# Mutating an antibody Fv against arsenate reductase ArsC

The Fv covers a mixed surface on its target, an ArsC arsenate reductase sequence from Hyphomicrobiales. The heavy chain (HC) lies over a hydrophobic patch of helix and strand residues and an adjoining acidic loop, while the light chain (LC) meets the N-terminal segment and nearby strands.

Target sequence: MSDQIYNVLFLCTGNSARSILAEAILNRLGAGRFKGYSAGSHPKGVVHPFALELLKNLNYDTSFARSKSWEEFAVPGAPEMDFVFTVCDDAAN

Starting Fv: VH: EVQLQQSGPVLVKPGASVKISCKASGYIFIFFSMHWVRQSNGKSLEWIGRINPADGDTSYKHNFKDKASLTVDKSSSTAYMELHSLTSEDSAVYYCARTPLDYWGQGTTLTVSS VL: QAVVTQESALTTSPGETVTLTCRSSTGAPADLYSANWVQEKPDHLFTGLIAGTDIQFPGVPARFSGSLIGDKAALTITGAQTEDEAIYFCALRYKYAWVFGGGTKLTVL

Predicted complex (target, then binder):
Amino acid sequence: MSDQIYNVLFLCTGNSARSILAEAILNRLGAGRFKGYSAGSHPKGVVHPFALELLKNLNYDTSFARSKSWEEFAVPGAPEMDFVFTVCDDAAN
Amino acid sequence: EVQLQQSGPVLVKPGASVKISCKASGYIFIFFSMHWVRQSNGKSLEWIGRINPADGDTSYKHNFKDKASLTVDKSSSTAYMELHSLTSEDSAVYYCARTPLDYWGQGTTLTVSS
Amino acid sequence: QAVVTQESALTTSPGETVTLTCRSSTGAPADLYSANWVQEKPDHLFTGLIAGTDIQFPGVPARFSGSLIGDKAALTITGAQTEDEAIYFCALRYKYAWVFGGGTKLTVL
């Protein structure tokens, strides 16, 4: 009955900074209502050191932070999305 | 712009089957489940089921499990609902809607008449 | 199985604030956290307005807002307009399923 969580995907080109930060912030501020995810259209493969440092300074556990392709959300068992936000122009394609 | 374009109205006899299509555009099809809803007598809405286009996973309202079959074609971004063993009680307007019900198709009127 | 109850009809005037309500038969407050509001205009034109009680979908006019008021989910139209004359459905989400209310016919005179 109370298990309704909205899945939110943040898309960016590299999935190395803005979308990683958005994922982290939503999962903290939206806990209980939202579950955040992030992905890239052309992932860098690494998370930008500045993004990791900022998260650590704000007392986030950074173990979740991974630069990854949106294709990971197209496989069996992937969460269904309720919202998708583009945080870079390139990912809007 | 997100659009869900449904197939046109259908008139069939009792006992027939019909397949209604819902073509999606303007968003990444496989990220969002597609829901199907019917509106009877221009009034009440009833959820039929949903399908996850990424893997074809389906869920149905219990009274539709033997009535409806949901499928997708990922290459054409199209969801389908097949309705079986139709009776006059199945006459309604049928809608596809993307989770979480933000965008809806224009509806497909199904008339089952002897 | 939950029953979702809405007012059958409400009347308002242009410029007025009107609130539509939605109640779950289970009485569980958590049922209302999933409340969606959907607008039906003539010729079967359905549009989502609100998800998750108070989340406005992109592109929805700012005059539409959602909230919890006591044991009800609420859709408030602040400064109603004549084009807001429509039927408004509340929908509650249970895992993958939706349960709809009977709809409220809003007349704007």

Numbering is sequential along each chain; antibody residues carry HC or LC, and unprefixed residues belong to the target. Each step mutates the template, the best design so far. All structures and outcomes are computed, and experiments might show something different.

## Step 1: HC I30V + LC G52E

HC I30V + LC G52E ranks far worse than the starting template. In the template, HC I30 rests against A74, and the backbone of LC G52, in CDR-L2, hydrogen-bonds to Y6 and R33. The variant cannot be placed reliably on the target. Glutamate may crowd this close backbone approach, but its effect cannot be separated from the valine's.

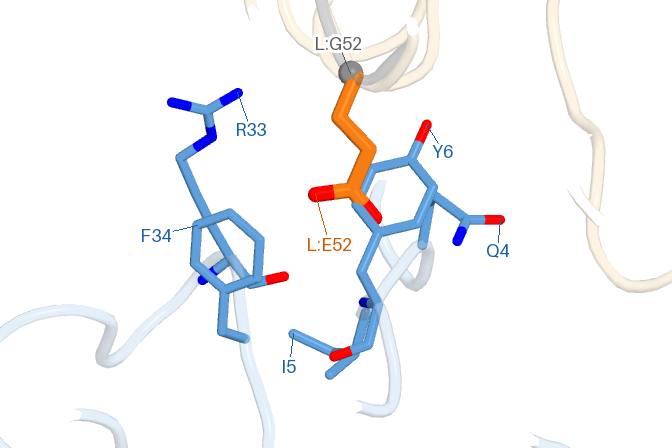
LC G52E laid onto the template's pose near Y6 and R33, with the old side chain gray, the new one orange and target residues blue. The close-ups each come from a single predicted structure, whose polar contacts are dashed; only those that persist from model to model count as bonds in the text.

## Step 2: LC S34G + LC G52K

With LC S34G + LC G52K, the Fv is predicted to bind more weakly. Glycine removes the CDR-L1 side chain that lies against Q4, and lysine adds length and positive charge near R33. Either could be costly, though the modelled placement is too uncertain to reveal new contacts.

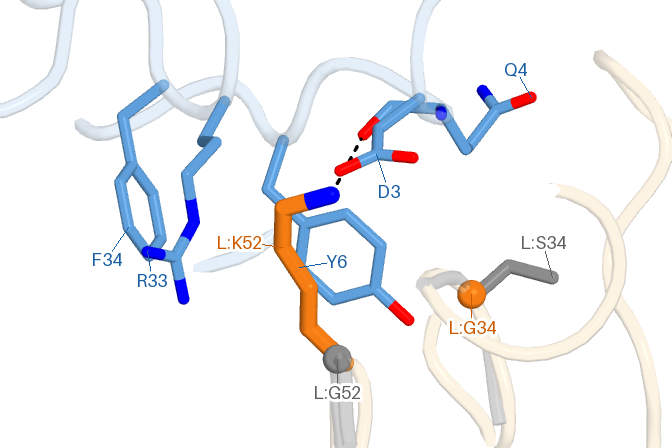
LC S34G + LC G52K beside target Q4, Y6 and R33.

## Step 3: HC T99L + HC P100G

The CDR-H3 pair HC T99L + HC P100G ranks far worse. Both original residues meet D82, threonine through a hydrogen bond and proline through packing. No dependable pose emerges for the variant. Leucine lacks the hydroxyl and glycine lacks proline's rigidity, so polar contact and loop shape may both suffer.

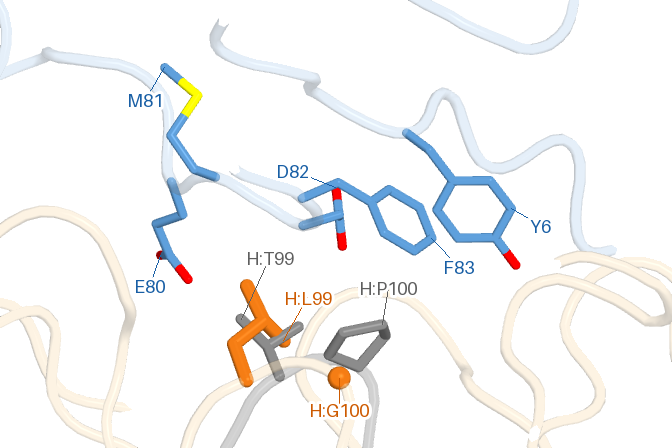
HC T99L + HC P100G with target E80, M81 and D82.

## Step 4: HC F31R + LC Y94I

Predicted binding is far weaker after HC F31R + LC Y94I. HC F31, in CDR-H1, nestles among L9, W70, F73, M81 and V84 and forms a main-chain hydrogen bond with M81, whereas LC Y94 has no persistent partner. The variant's position is unresolved. A charge in the hydrophobic pocket is the likelier cause, although neither mutation is tested alone.

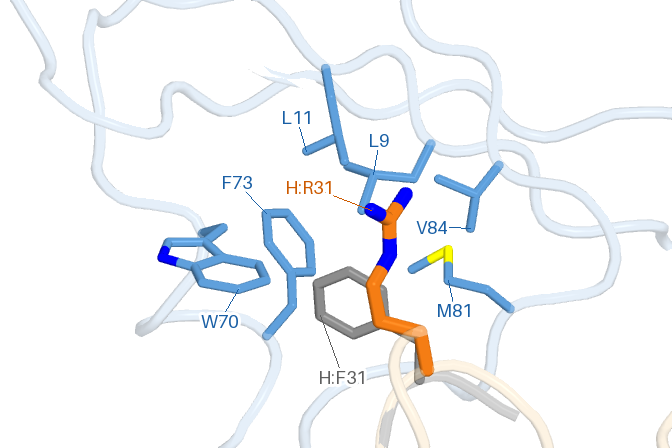
HC F31R laid onto the template's pose among target L9, W70, F73, M81 and V84.

## Step 5: HC I28V + LC G52D

HC I28V + LC G52D ranks far worse, so the starting design remains the template. Valine shortens a side chain that touches W70, and aspartate replaces the glycine bonded to Y6 and R33; the resulting contacts cannot be determined. Acidic and basic replacements of LC G52 both accompany losses, suggesting a need for glycine's size or backbone freedom, but each comes with a second mutation.

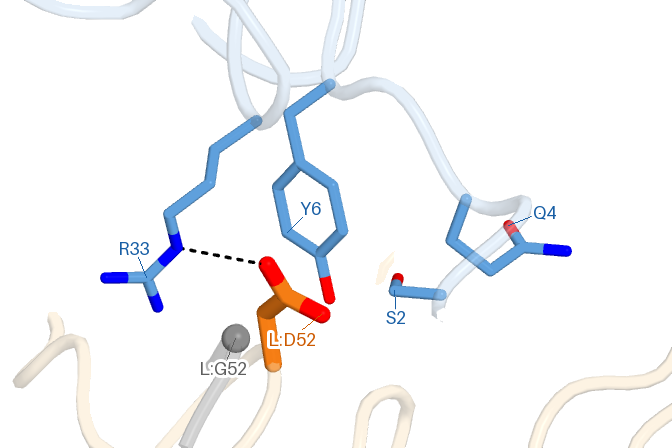
LC G52D near target Q4, Y6 and R33.

## Step 6: HC N52R

HC N52R is predicted to bind more tightly and becomes the template. The CDR-H2 asparagine simply lies against E80. Arginine keeps that contact, reaches A78 and hydrogen-bonds to the backbone of V75 and A78, plausibly because its long donor side chain suits exposed loop carbonyls. Elsewhere, LC S34 gains a backbone hydrogen bond to Q4, and LC I55 loses contact with F83.

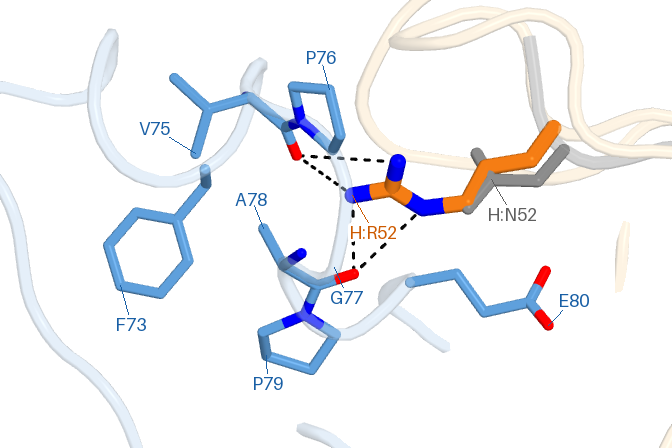
HC N52R along the target loop containing V75, A78 and E80.

## Step 7: HC I30A + LC S34N

The combination HC I30A + LC S34N ranks better, and both mutations are carried forward. Alanine still touches A74, so isoleucine's bulk appears dispensable. Where LC S34 makes a backbone hydrogen bond to Q4, asparagine fits against S2, Q4 and Y6 and hydrogen-bonds to Y6. Meanwhile LC N36 loses its bond to Y6, and LC R93 shifts its packing from Y6 to Q4. Broader coverage of the N-terminal segment may explain the gain, but neither mutation is isolated.

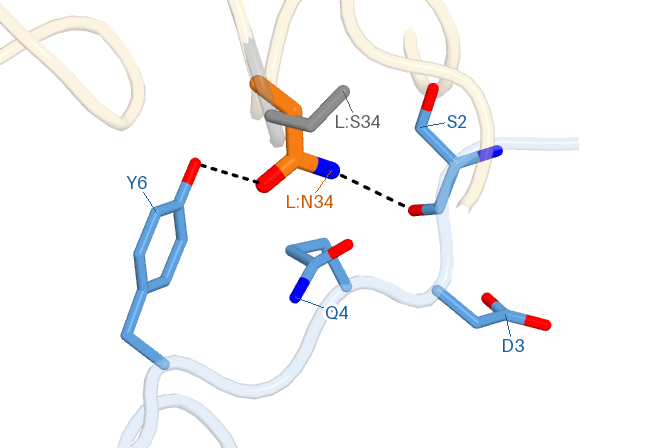
LC S34N with target S2, Q4 and Y6.

## Step 8: HC R52N

The reversion HC R52N ranks about the same, and the template keeps arginine. Packing and a hydrogen bond at the backbone of A78 give way to packing against E80. Arginine's earlier advantage therefore seems to depend on the surrounding sequence, in a way the contacts do not fully explain.

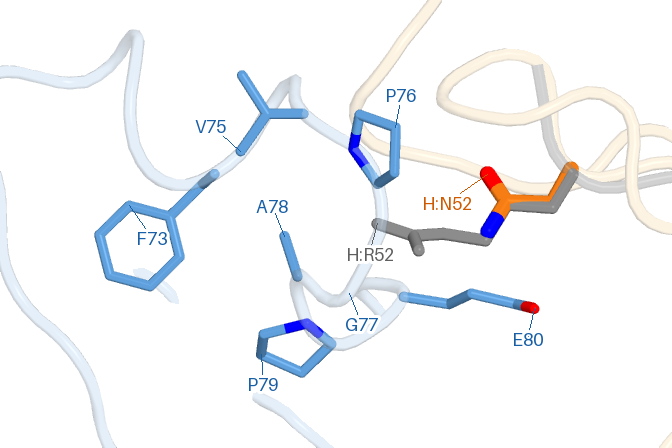
HC R52N beside target A78, P79 and E80.

## Step 9: LC Y94H

LC Y94H leaves predicted binding essentially unchanged and is not retained. This CDR-L3 tyrosine only grazes S2, and histidine finds no lasting partner, as fits a peripheral position. The contact of LC A30 with M1 and the backbone bond of LC G52 to Y6 also disappear, at no evident cost.

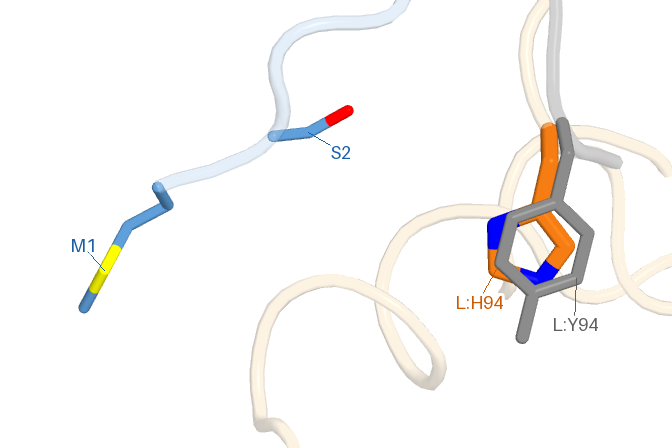
LC Y94H near target M1 and S2.

## Step 10: LC N34W

With LC N34W, the design ranks worse than the template. Tryptophan still lies against Q4 and Y6 but gives up the S2 contact and the hydrogen bond to Y6. New backbone hydrogen bonds linking LC R93 and LC K95 to Q4 apparently do not compensate. The site seems to favor a compact polar group over a large ring.

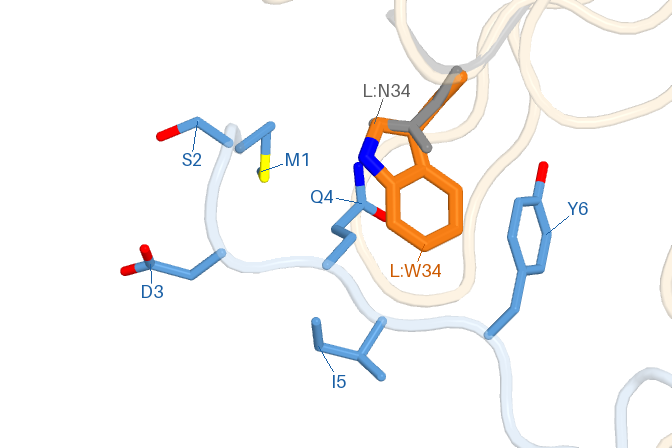
LC N34W against the target segment from M1 to Y6.

## Step 11: HC S33G + HC D55S

HC S33G + HC D55S is predicted to bind more tightly, and both mutations enter the template. Glycine preserves serine's hydrogen bonding to E80, using its backbone, while HC T99 gains packing and a hydrogen bond with the same glutamate. HC S55 touches P76 just as aspartate does. Extra room around E80 and less negative charge near the acidic loop are both plausible contributions, which this step cannot distinguish.

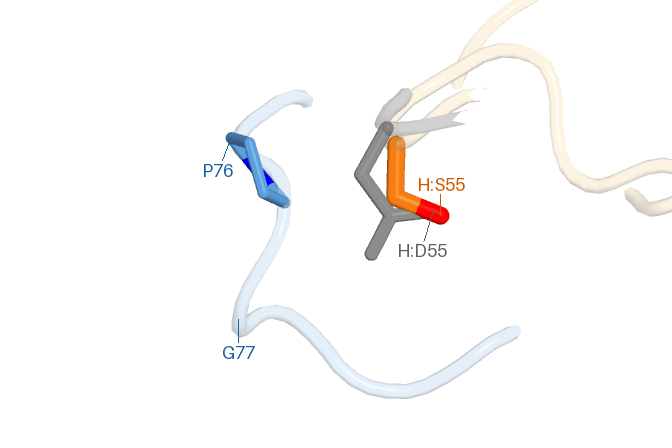
HC D55S beside target P76 and G77.

## Step 12: HC F32W + HC A54S

The variant carrying HC F32W + HC A54S ranks worse. HC F32 spans M81, D82 and V84, whereas tryptophan no longer meets M81. HC A54 only brushes A74, V75 and P76, and serine settles against V75. The larger ring may fit poorly, or the hydroxyl may be ill suited to its nonpolar neighbors.

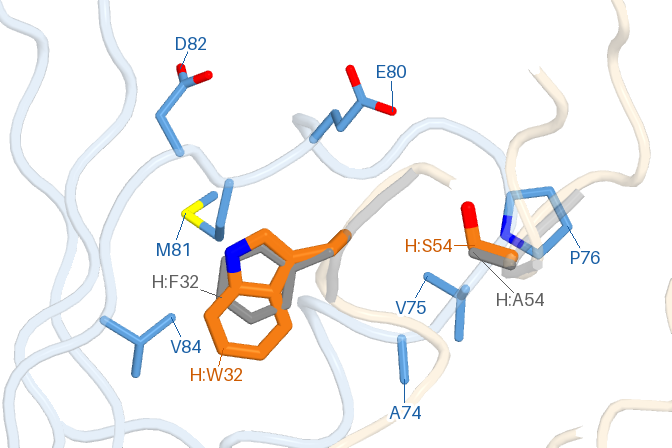
HC F32W + HC A54S with target V75, M81, D82 and V84.

## Step 13: HC S55Q + LC K95V

For HC S55Q + LC K95V, the prediction is weaker binding. Local contacts change little: glutamine remains against P76, and valine, like lysine, only skims Q4. However, HC R52 loses its hydrogen bond to the A78 backbone. Glutamine might disturb CDR-H2, but step 8 loses that bond without penalty, so the cause remains unclear.

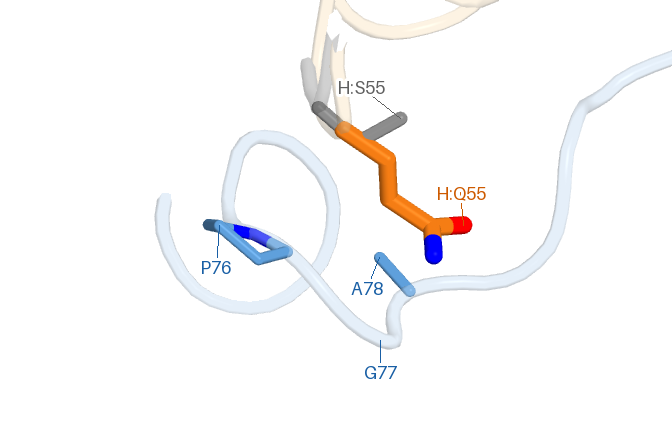
HC S55Q near target P76, G77 and A78.

## Step 14: HC F31Y

HC F31Y ranks worse. Tyrosine retains L9, F73 and M81, including the main-chain bond, and adds contact with A74 and a hydrogen bond to the W70 backbone. It gives up packing against W70 and V84. Accommodating the hydroxyl probably displaces the ring, which agrees with step 4 in suggesting that this pocket prefers a wholly nonpolar occupant.

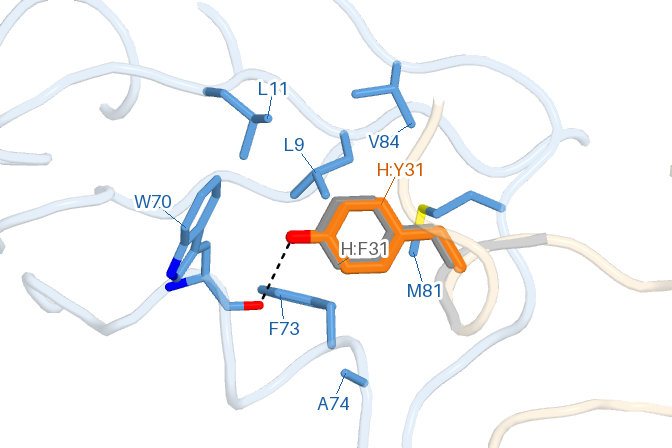
HC F31Y among target L9, W70, F73, A74, M81 and V84.

## Step 15: HC T99I

After HC T99I, the Fv is predicted to bind more weakly, and threonine stays. Isoleucine is similarly branched and still touches E80, but its side chain cannot hydrogen-bond to it. The hydroxyl thus appears to matter beside the acidic loop, consistent with the leucine-containing variant of step 3.

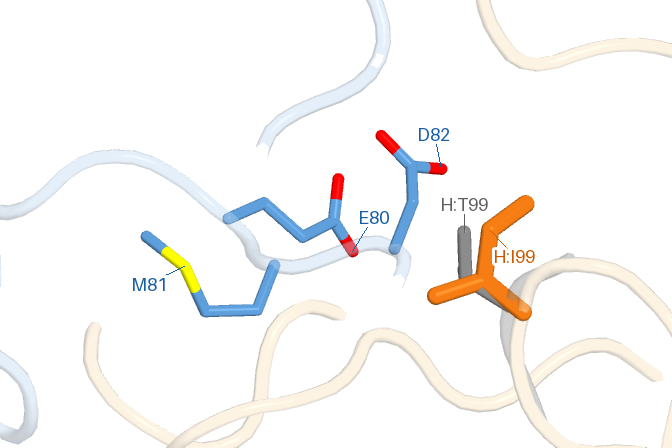
HC T99I beside target E80, M81 and D82.

## The resulting design

The best design is the template from step 11, which ranks far better than the start. It carries HC I30A + HC S33G + HC N52R + HC D55S + LC S34N, and its interface is predicted with confidence.

Final Fv: VH: EVQLQQSGPVLVKPGASVKISCKASGYIFAFFGMHWVRQSNGKSLEWIGRIRPASGDTSYKHNFKDKASLTVDKSSSTAYMELHSLTSEDSAVYYCARTPLDYWGQGTTLTVSS VL: QAVVTQESALTTSPGETVTLTCRSSTGAPADLYNANWVQEKPDHLFTGLIAGTDIQFPGVPARFSGSLIGDKAALTITGAQTEDEAIYFCALRYKYAWVFGGGTKLTVL

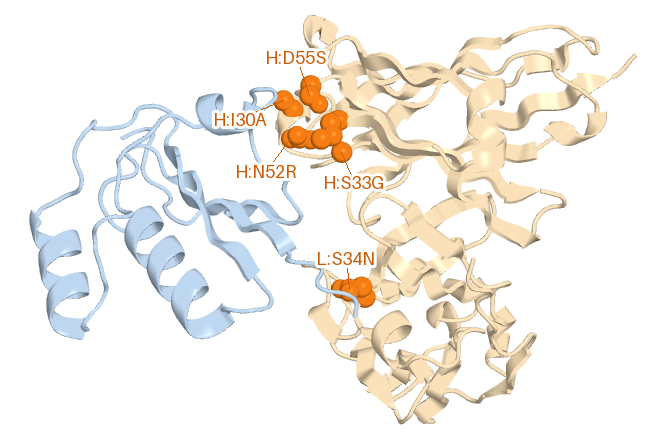
The whole final complex, with the target pale blue, the Fv pale orange and side chains that differ from the start as orange spheres.

## What this surface favors

On the hydrophobic patch, the predictions favor phenylalanine at HC 31, enclosed by L9, W70, F73, M81 and V84. HC I28 and HC F32 flank it, and alanine suffices at HC 30.

At the acidic loop they favor donors and positive charge. The HC T99 hydroxyl and the HC G33 backbone bond to E80, while HC R50 and LC R93, neither of which is varied, form salt bridges with E80 and D82, respectively. A small neutral serine suits HC 55. HC R52 reaches the A78 backbone, although asparagine does about as well in one background.

On the light chain, the favored arrangement places asparagine at LC 34, bonding to S2 and Y6, and glycine at LC 52 against R33. LC D54 pairs with R33, and LC I55 and LC F57 cover F83.

The predictions argue against polar groups at HC 31, a purely aliphatic side chain at HC 99 and a bulky ring at LC 34. Less certainly, since the evidence comes from paired mutations, they also discourage charged side chains at LC 52, a larger ring at HC 32 and the loss of HC P100.